Mutational analysis of a nanobody designed against histidine phosphotransferase

The target is a histidine phosphotransferase from Chlorobiales: MRIAQDMKKITVHVDAELQDIVPLFLENRRADVAKLTHAVQNGMLTEVYSIAHNLAGTGAGYGFEEISLIGRAMCDALKMNYLDALPPLISRLQTYLDAVEVVYRPSE

The starting nanobody, numbered sequentially along its chain, is: EVQLVESGGGLVQPGGSLRLSCAASGGTISNSAMGWFRQAPGKEREFVAAIFVRYGITAYADSVKGRFTISADNSKNTAYLQMNSLKPEDTAVYYCAKGSPGGPPDWGQGTLVTVSS

Predicted starting complex, target first:
């Protein structure tokens, strides 16, 4: 029995025409968690902003509104100079990516 | 247009408490960062506290940790700053800020807090 057995899954419905693209998109977002963690630990704020801006700008277009909202929150943290919020936001992104399950729907 | 109206400032003795409110209109706070900043005479505006309302994630300046608490009420579209154990060094004009997509934050007009005997 897994320790995290009560973790809720998040269903996201995506156009089936995107089925060849979405797995790579999500894999890249999982790599972004590691890059963000490294960048924050090393004070690389320009890199944090670049990744966060990309999250904010692309997530919703693939059906992942939450990715865009988290990216926006990170951009806001940088604009308002409250950097202590970055680690919990990165953790939120990781949790979302672990919980998301994609369901493909036929396109018209 | 987003408008932010701060209230709750005033004169208080050292060790006292105040609660600031920031009521937002023209935009919802539920998916935004809400922040408090302060500016003392002759100083630059400095960060005090922020909340990402959707997630309940908060951040504080070191100088206020343990004394100040930021919160939000989505049903009233309002952010709050509870300020306890106030010190003369906390005297400043306090500004509310709201994050906005792709642009600079929206700012309120400020509310004066004076901590003095």
């Amino acid at each position: 029995m897994r320790i995290a057995q009560d973790m809720k899954k998040i269903t996201v419905h995506v156009d089936a025409e995107l089925q060849d693209i979405v797995p790579l998109f999500l894999e890249n977002r999982r790599a972004d968690v590691a890059k963000l963690t490294h960048a924050v630990q090393n004070g690389m704020l320009t890199e944090v902003y670049s990744i966060a801006h990309n999250l904010a700008g692309t997530g919703a277009g693939y059906g992942f509104e939450e990715i865009s909202l988290i990216g926006r929150a990170m951009c806001d943290a940088l604009k308002m100079n409250y950097l202590d919020a970055l680690p919990p936001l990165i953790s939120r992104l990781q949790t979302y990516l672990d919980a998301v399950e994609v369901v493909y729907r036929p396109s018209e | 247009e987003v408008q932010l109206v701060e209230s709750g400032g005033g004169l208080v003795q050292p060790g006292g408490s105040l609660r600031l409110s920031c009521a937002a209109s023209g935009g919802t706070i539920s998916n935004s960062a809400m922040g408090w900043f302060r500016q003392a005479p002759g100083k630059e505006r400095e960060f005090v506290a922020a909340i990402f309302v959707r997630y309940g994630i908060t951040a504080y300046a070191d100088s206020v940790k343990g004394r100040f608490t930021i919160s939000a009420d989505n049903s009233k579209n309002t952010a709050y700053l509870q300020m306890n154990s106030l010190k003369p060094e906390d005297t400043a004009v306090y500004y509310c800020a709201k994050g906005s997509p792709g642009g600079p934050p929206d700012w309120g007009q400020g509310t004066l807090v004076t901590v003095s005997s």

All structures and effects on binding described here are computed predictions, not measurements.

The first design introduces P101V in the nanobody's CDR3, where proline makes no consistent contact with the target. Given this mutation, the nanobody is predicted to bind about as before. Val101 rests against target Arg72, and nanobody Tyr55 gains a backbone hydrogen bond to target Arg92, but these additions apparently count for little. The starting sequence remains the working design.

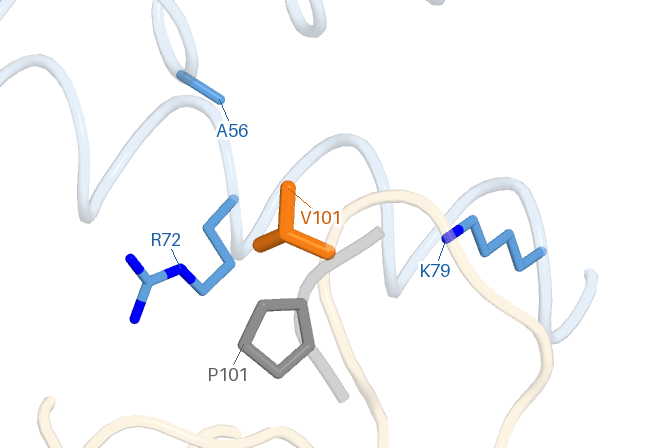
P101V with target Ala56, Arg72 and Lys79, showing the old side chain in gray, the new one in orange and target residues in blue. These views use one predicted model apiece and draw its polar contacts as dashes; the discussion ignores those that don't recur across predictions.

A50Y replaces a CDR2 alanine that packs against target Tyr82. The sequence containing it is predicted to bind more loosely and is set aside. It has no reliable bound pose, perhaps because a ring cannot fit where a methyl group sufficed.

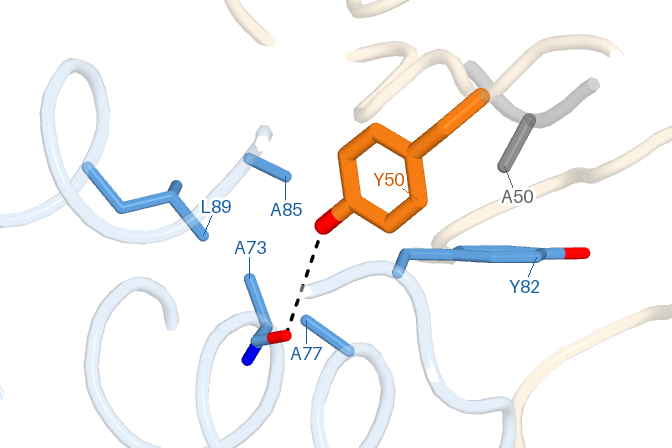
A50Y with target Ala77, Tyr82 and Ala85.

G99D alters a CDR3 glycine that only grazes target Met80. What it produces is much weaker predicted binding, and Gly99 stays. The complex cannot be modelled with confidence, though repulsion between the new carboxylate and nearby target Asp76 is a plausible cause.

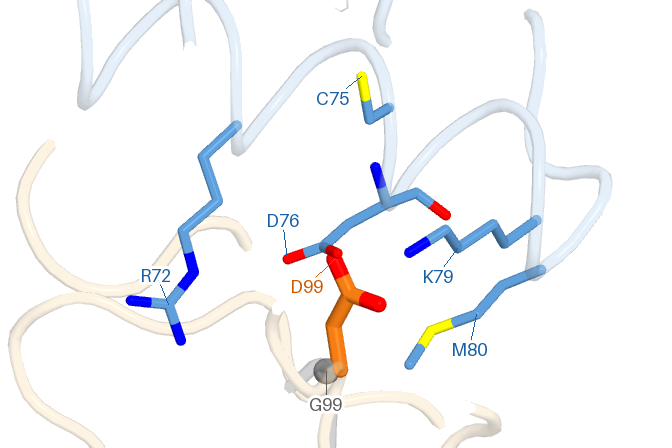
G99D laid onto the working design's pose, with target Asp76, Lys79 and Met80.

P101I puts isoleucine in place of the CDR3 proline, which has no stable partner on the target. With it, the nanobody is expected to bind about the same, so it is not adopted. Ile101 meets target Arg72 and the Tyr55 backbone bond reappears, as with valine; one more carbon seems to add nothing.

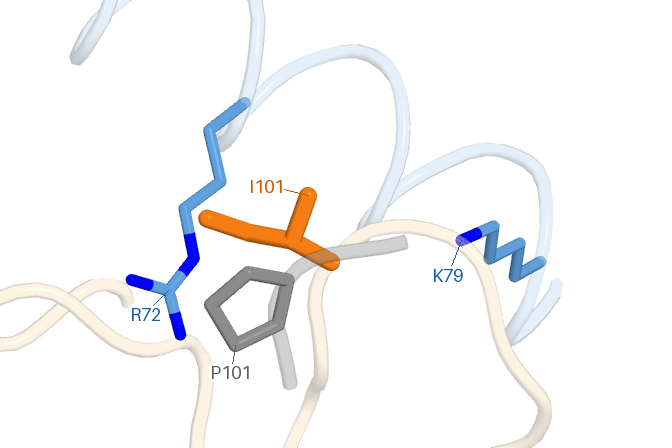
P101I with target Arg72 and Lys79.

A50Q exchanges the alanine against target Tyr82 for a polar amide. This sequence is predicted to bind far more loosely and is discarded. No dependable pose emerges, and glutamine may be both too long and too costly to bury here.

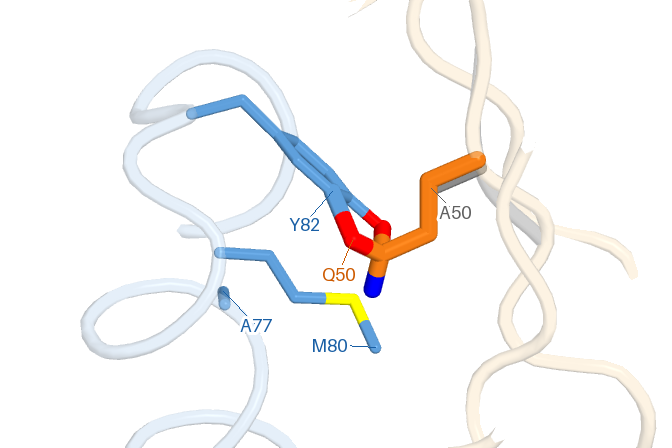
A50Q with target Ala77, Met80 and Tyr82.

A50W places the largest side chain at the same contact with target Tyr82. The computed result is much weaker binding, and alanine is retained. The pose is again uncertain, consistent with a shortage of room.

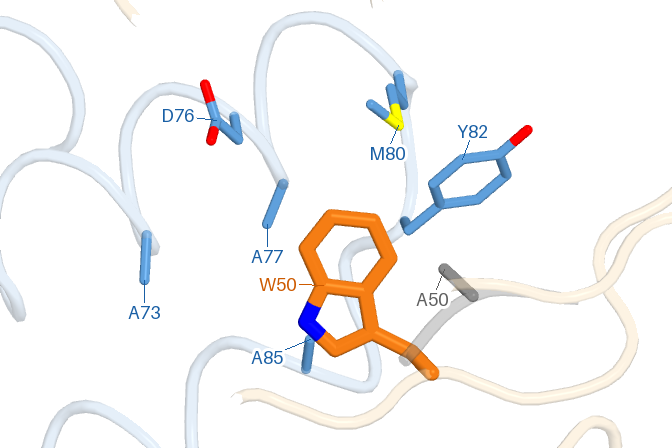
A50W with target Ala77, Met80 and Tyr82.

A50M offers target Tyr82 a flexible, nonpolar neighbour in place of alanine. The nanobody is predicted to bind worse, and the mutation is dropped. Met50 does reach target Met80 and Tyr82, and several contacts form elsewhere, but nanobody Phe52 loses target Asp76. The extra volume may disturb the surrounding fit.

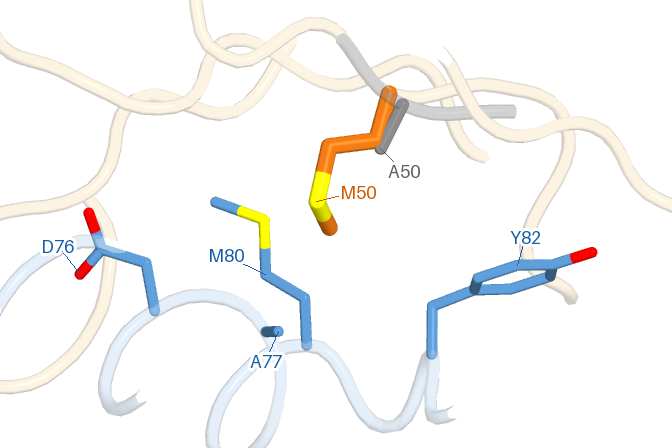
A50M with target Asp76, Met80 and Tyr82.

Y55M changes a CDR2 tyrosine that, in the starting pose, lightly brushes target Leu69 and Ala73. The sequence is predicted to bind more loosely and is not kept. Its placement is uncertain, and such slight original contacts do not explain the loss.

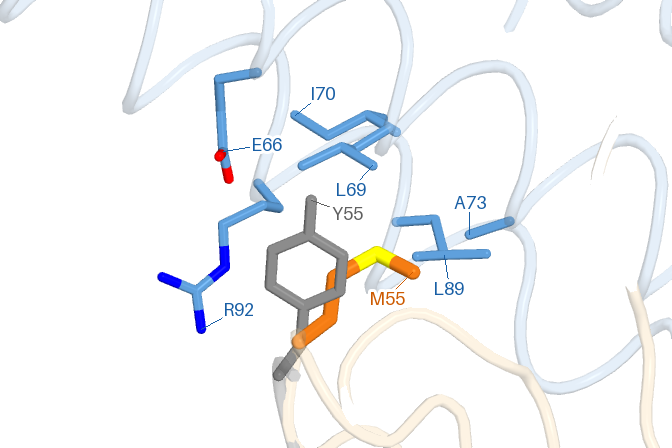
Y55M laid onto the working design's pose, with target Leu69, Ala73 and Arg92.

F52G removes a CDR2 ring that lies against target Ala73, Asp76, Ala77, Ala85 and Leu89. It produces much weaker predicted binding, so Phe52 stays. No reliable pose remains, presumably because glycine leaves this largely hydrophobic patch uncovered.

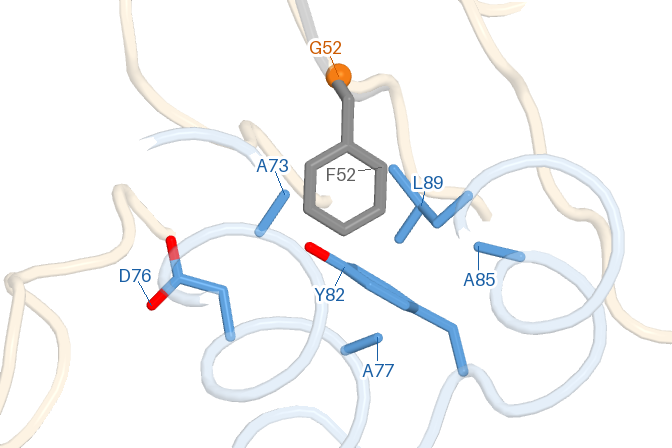
F52G laid onto the working design's pose, with target Ala73, Ala77, Ala85 and Leu89.

F52Y adds just a hydroxyl to the ring occupying that patch. The nanobody is expected to bind far worse, and the mutation is rejected. With the pose again unresolved, a reasonable inference is that the site needs a ring's bulk but cannot accommodate a polar tip.

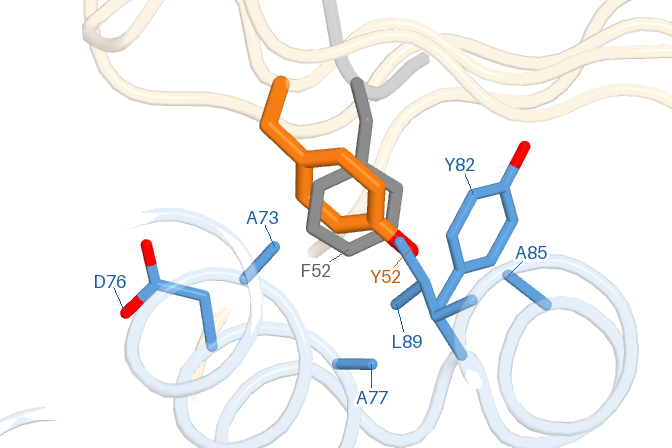
F52Y with target Ala73, Ala77, Ala85 and Leu89.

Y55K substitutes a positive charge for the tyrosine skimming target Leu69 and Ala73. The sequence is predicted to bind far more loosely and is abandoned. No trustworthy pose is found, although lysine may be poorly suited to a site near target Leu89 and the like-charged Arg92.

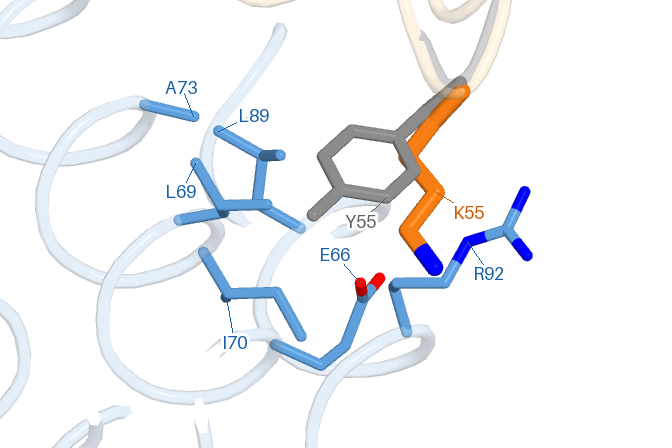
Y55K laid onto the working design's pose, with target Leu69, Leu89 and Arg92.

P101Y puts an aromatic ring where the CDR3 proline makes no lasting contact. It produces tighter predicted binding and becomes the working design. Tyr101 packs against target His53, Ala56, Arg72 and Cys75, and its backbone hydrogen-bonds to target Asp76. The ring probably succeeds by covering surface beyond the reach of valine or isoleucine. The Tyr55 backbone bond to target Arg92 also forms, but it accompanied those neutral mutations too.

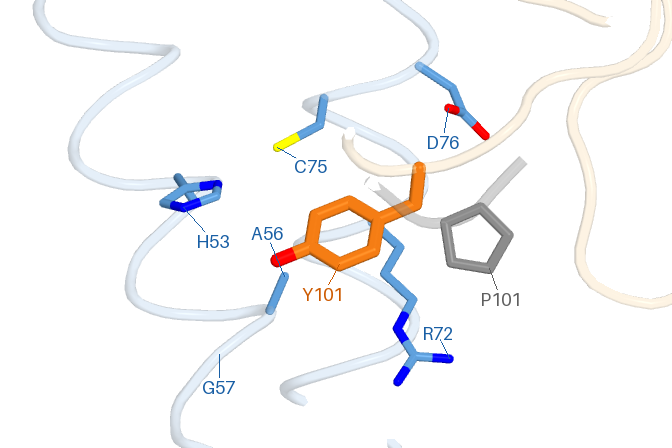
P101Y with target His53, Ala56, Arg72, Cys75 and Asp76.

Y55H alters a tyrosine that now hydrogen-bonds to target Glu66, packs against Leu89 and Arg92, and makes the backbone bond to Arg92. Given histidine, the nanobody is predicted to bind worse, so Tyr55 is kept. His55 preserves both hydrogen bonds and the Arg92 packing but trades target Leu89 for Ile70. In this pose, the smaller, more polar ring may cover the hydrophobic surface less well.

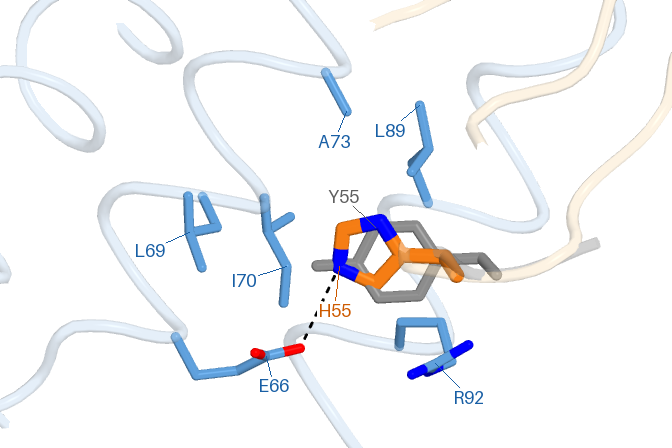
Y55H with target Glu66, Ile70, Leu89 and Arg92.

S100D replaces a CDR3 serine in marginal contact with target Asp76. The sequence is predicted to bind more tightly and takes over as the working design. Asp100 itself scarcely meets the target. Nanobody Gly102 gains a backbone hydrogen bond to target Asp76, while Tyr101 lets go of target Ala56 and Cys75. The benefit may come through loop shape, but the contacts do not settle this.

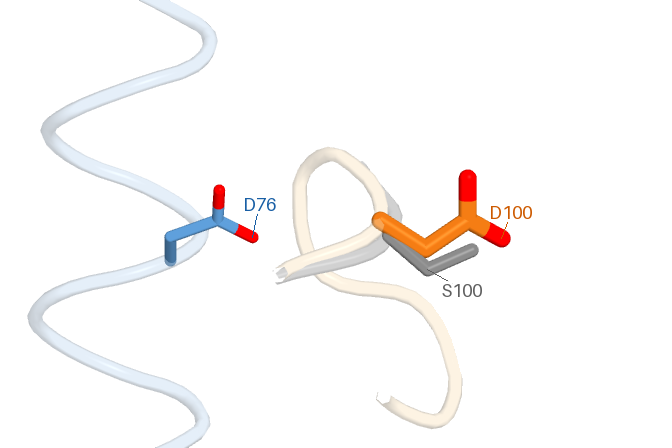
S100D with target Asp76.

I57L swaps in an isomer of the CDR2 isoleucine lying against target Ala85, Pro88 and Leu89. It produces much weaker predicted binding and is not carried forward. Leu57 loses Ala85; framework Phe37 and Phe47 lose target Tyr82, and nanobody Lys65 loses its salt bridge to target Asp84. New backbone bonds from nanobody Thr58 and Ala59 to Tyr82 evidently do not compensate. Moving one branch of a side chain seems enough to unseat the neighbouring framework.

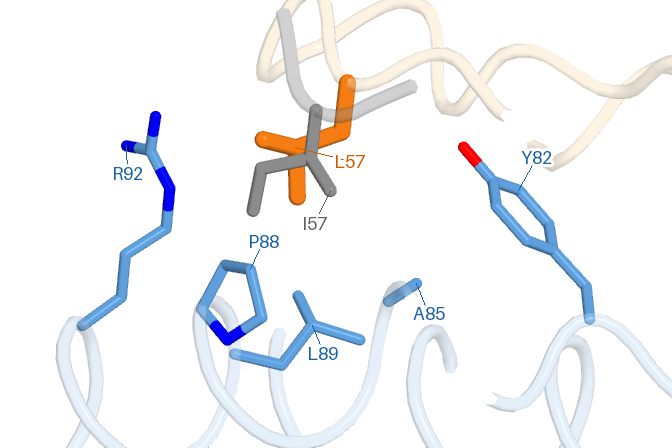
I57L with target Tyr82, Ala85, Pro88 and Leu89.

A50M is next applied to the working design carrying P101Y and S100D, where Ala50 still contacts target Tyr82. The nanobody is expected to bind far worse, and alanine stays. Met50 again reaches target Met80 and Tyr82, and Tyr101 regains target Cys75. However, nanobody Ala33, Phe52 and Ile57 lose target Asp76, Tyr82 and Ala85, respectively, which again suggests crowding.

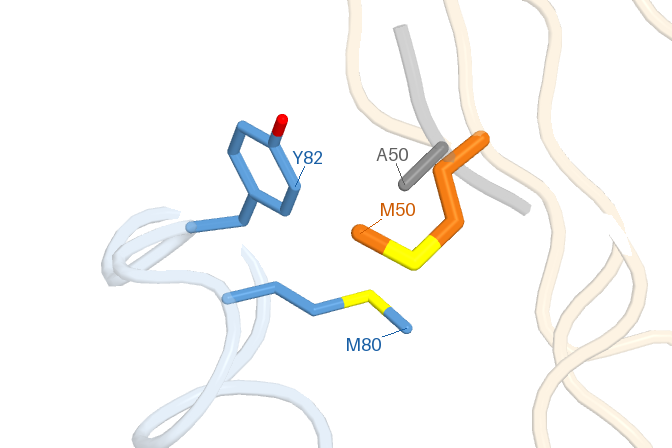
A50M with target Met80 and Tyr82.

Y55S removes the ring that hydrogen-bonds to target Glu66 and packs against Ile70, Leu89 and Arg92. The sequence is predicted to bind about as tightly, leaving the working design unchanged. Ser55 makes no persistent contact, and the pose shifts: nanobody Gly35 forms a backbone bond to target Tyr82, and Phe37 and Phe47 meet target Asp84, while contacts with target Leu69, Asp76 and Met80 are lost. Tyrosine thus appears dispensable if the nanobody can settle differently.

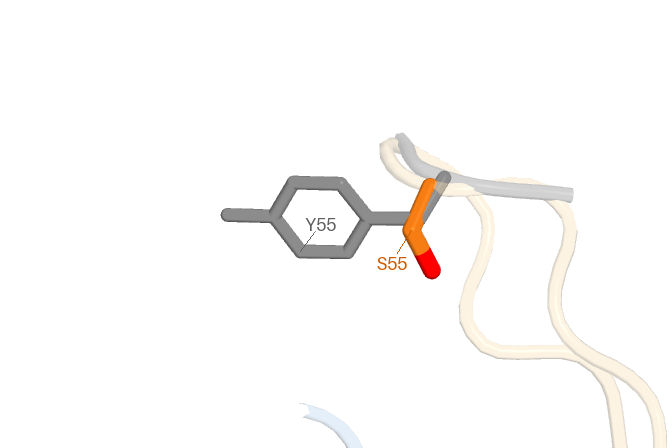
Y55S, with the working design laid onto the new pose and no target residue near enough to be drawn.

G99Q gives a long, neutral side chain to the CDR3 glycine that just brushes target Asp76 and Met80. It produces tighter predicted binding and is adopted. Gln99 hydrogen-bonds to target Asp76 and packs against Asp76, Lys79 and Met80. Nearby, nanobody Gly103 gains a backbone bond to target Lys79 and Tyr101 recovers target Cys75, though some contacts lapse, including Tyr101's backbone bond to Asp76. An amide can donate a hydrogen bond to the carboxylate that aspartate would repel, which may explain the contrast with G99D, although that was tried on the starting sequence.

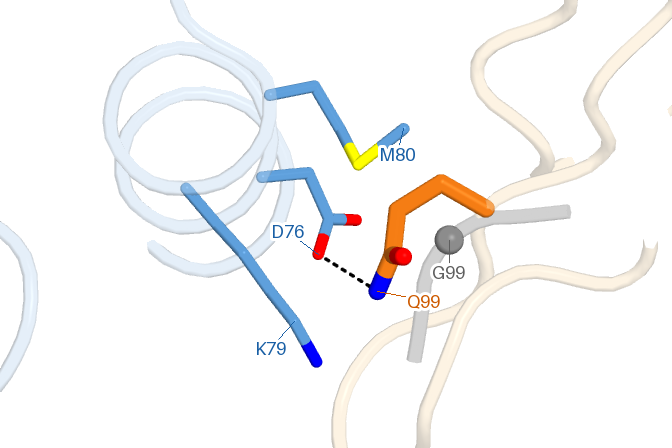
G99Q with target Asp76, Lys79 and Met80.

The best design overall combines P101Y, S100D and G99Q. It has a confidently modelled interface and is predicted to bind far better than the starting nanobody: EVQLVESGGGLVQPGGSLRLSCAASGGTISNSAMGWFRQAPGKEREFVAAIFVRYGITAYADSVKGRFTISADNSKNTAYLQMNSLKPEDTAVYYCAKQDYGGPPDWGQGTLVTVSS

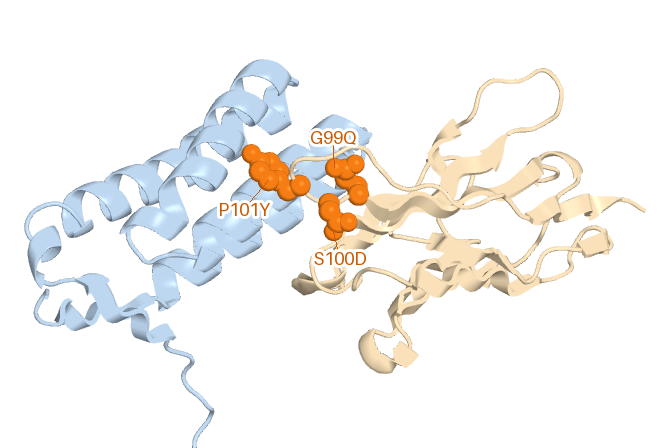
The final complex, with the target in pale blue, the nanobody in pale orange and the mutated side chains as orange spheres.

For this target, the predictions favor a closely fitted hydrophobic centre. Nanobody position 52 calls for phenylalanine, without a hydroxyl, over target Ala73, Ala77, Ala85 and Leu89, and position 57 prefers isoleucine to leucine. Position 50 should stay small beside target Tyr82, which nanobody Ala33, Phe37 and Phe47 also contact; every larger residue tried there weakens predicted binding. At the edges, nanobody Arg54 and Lys65 form salt bridges with target Glu66 and Asp84, though neither was varied. Tyrosine suits position 55 better than methionine, histidine or lysine, while serine is tolerated in a shifted pose.

In CDR3, the predictions favor an aromatic ring at position 101 against target Ala56, Arg72 and Cys75, and a neutral hydrogen-bond donor at position 99 facing target Asp76. A negative charge is best avoided at position 99, even though aspartate is favored at position 100, where it hardly contacts the target.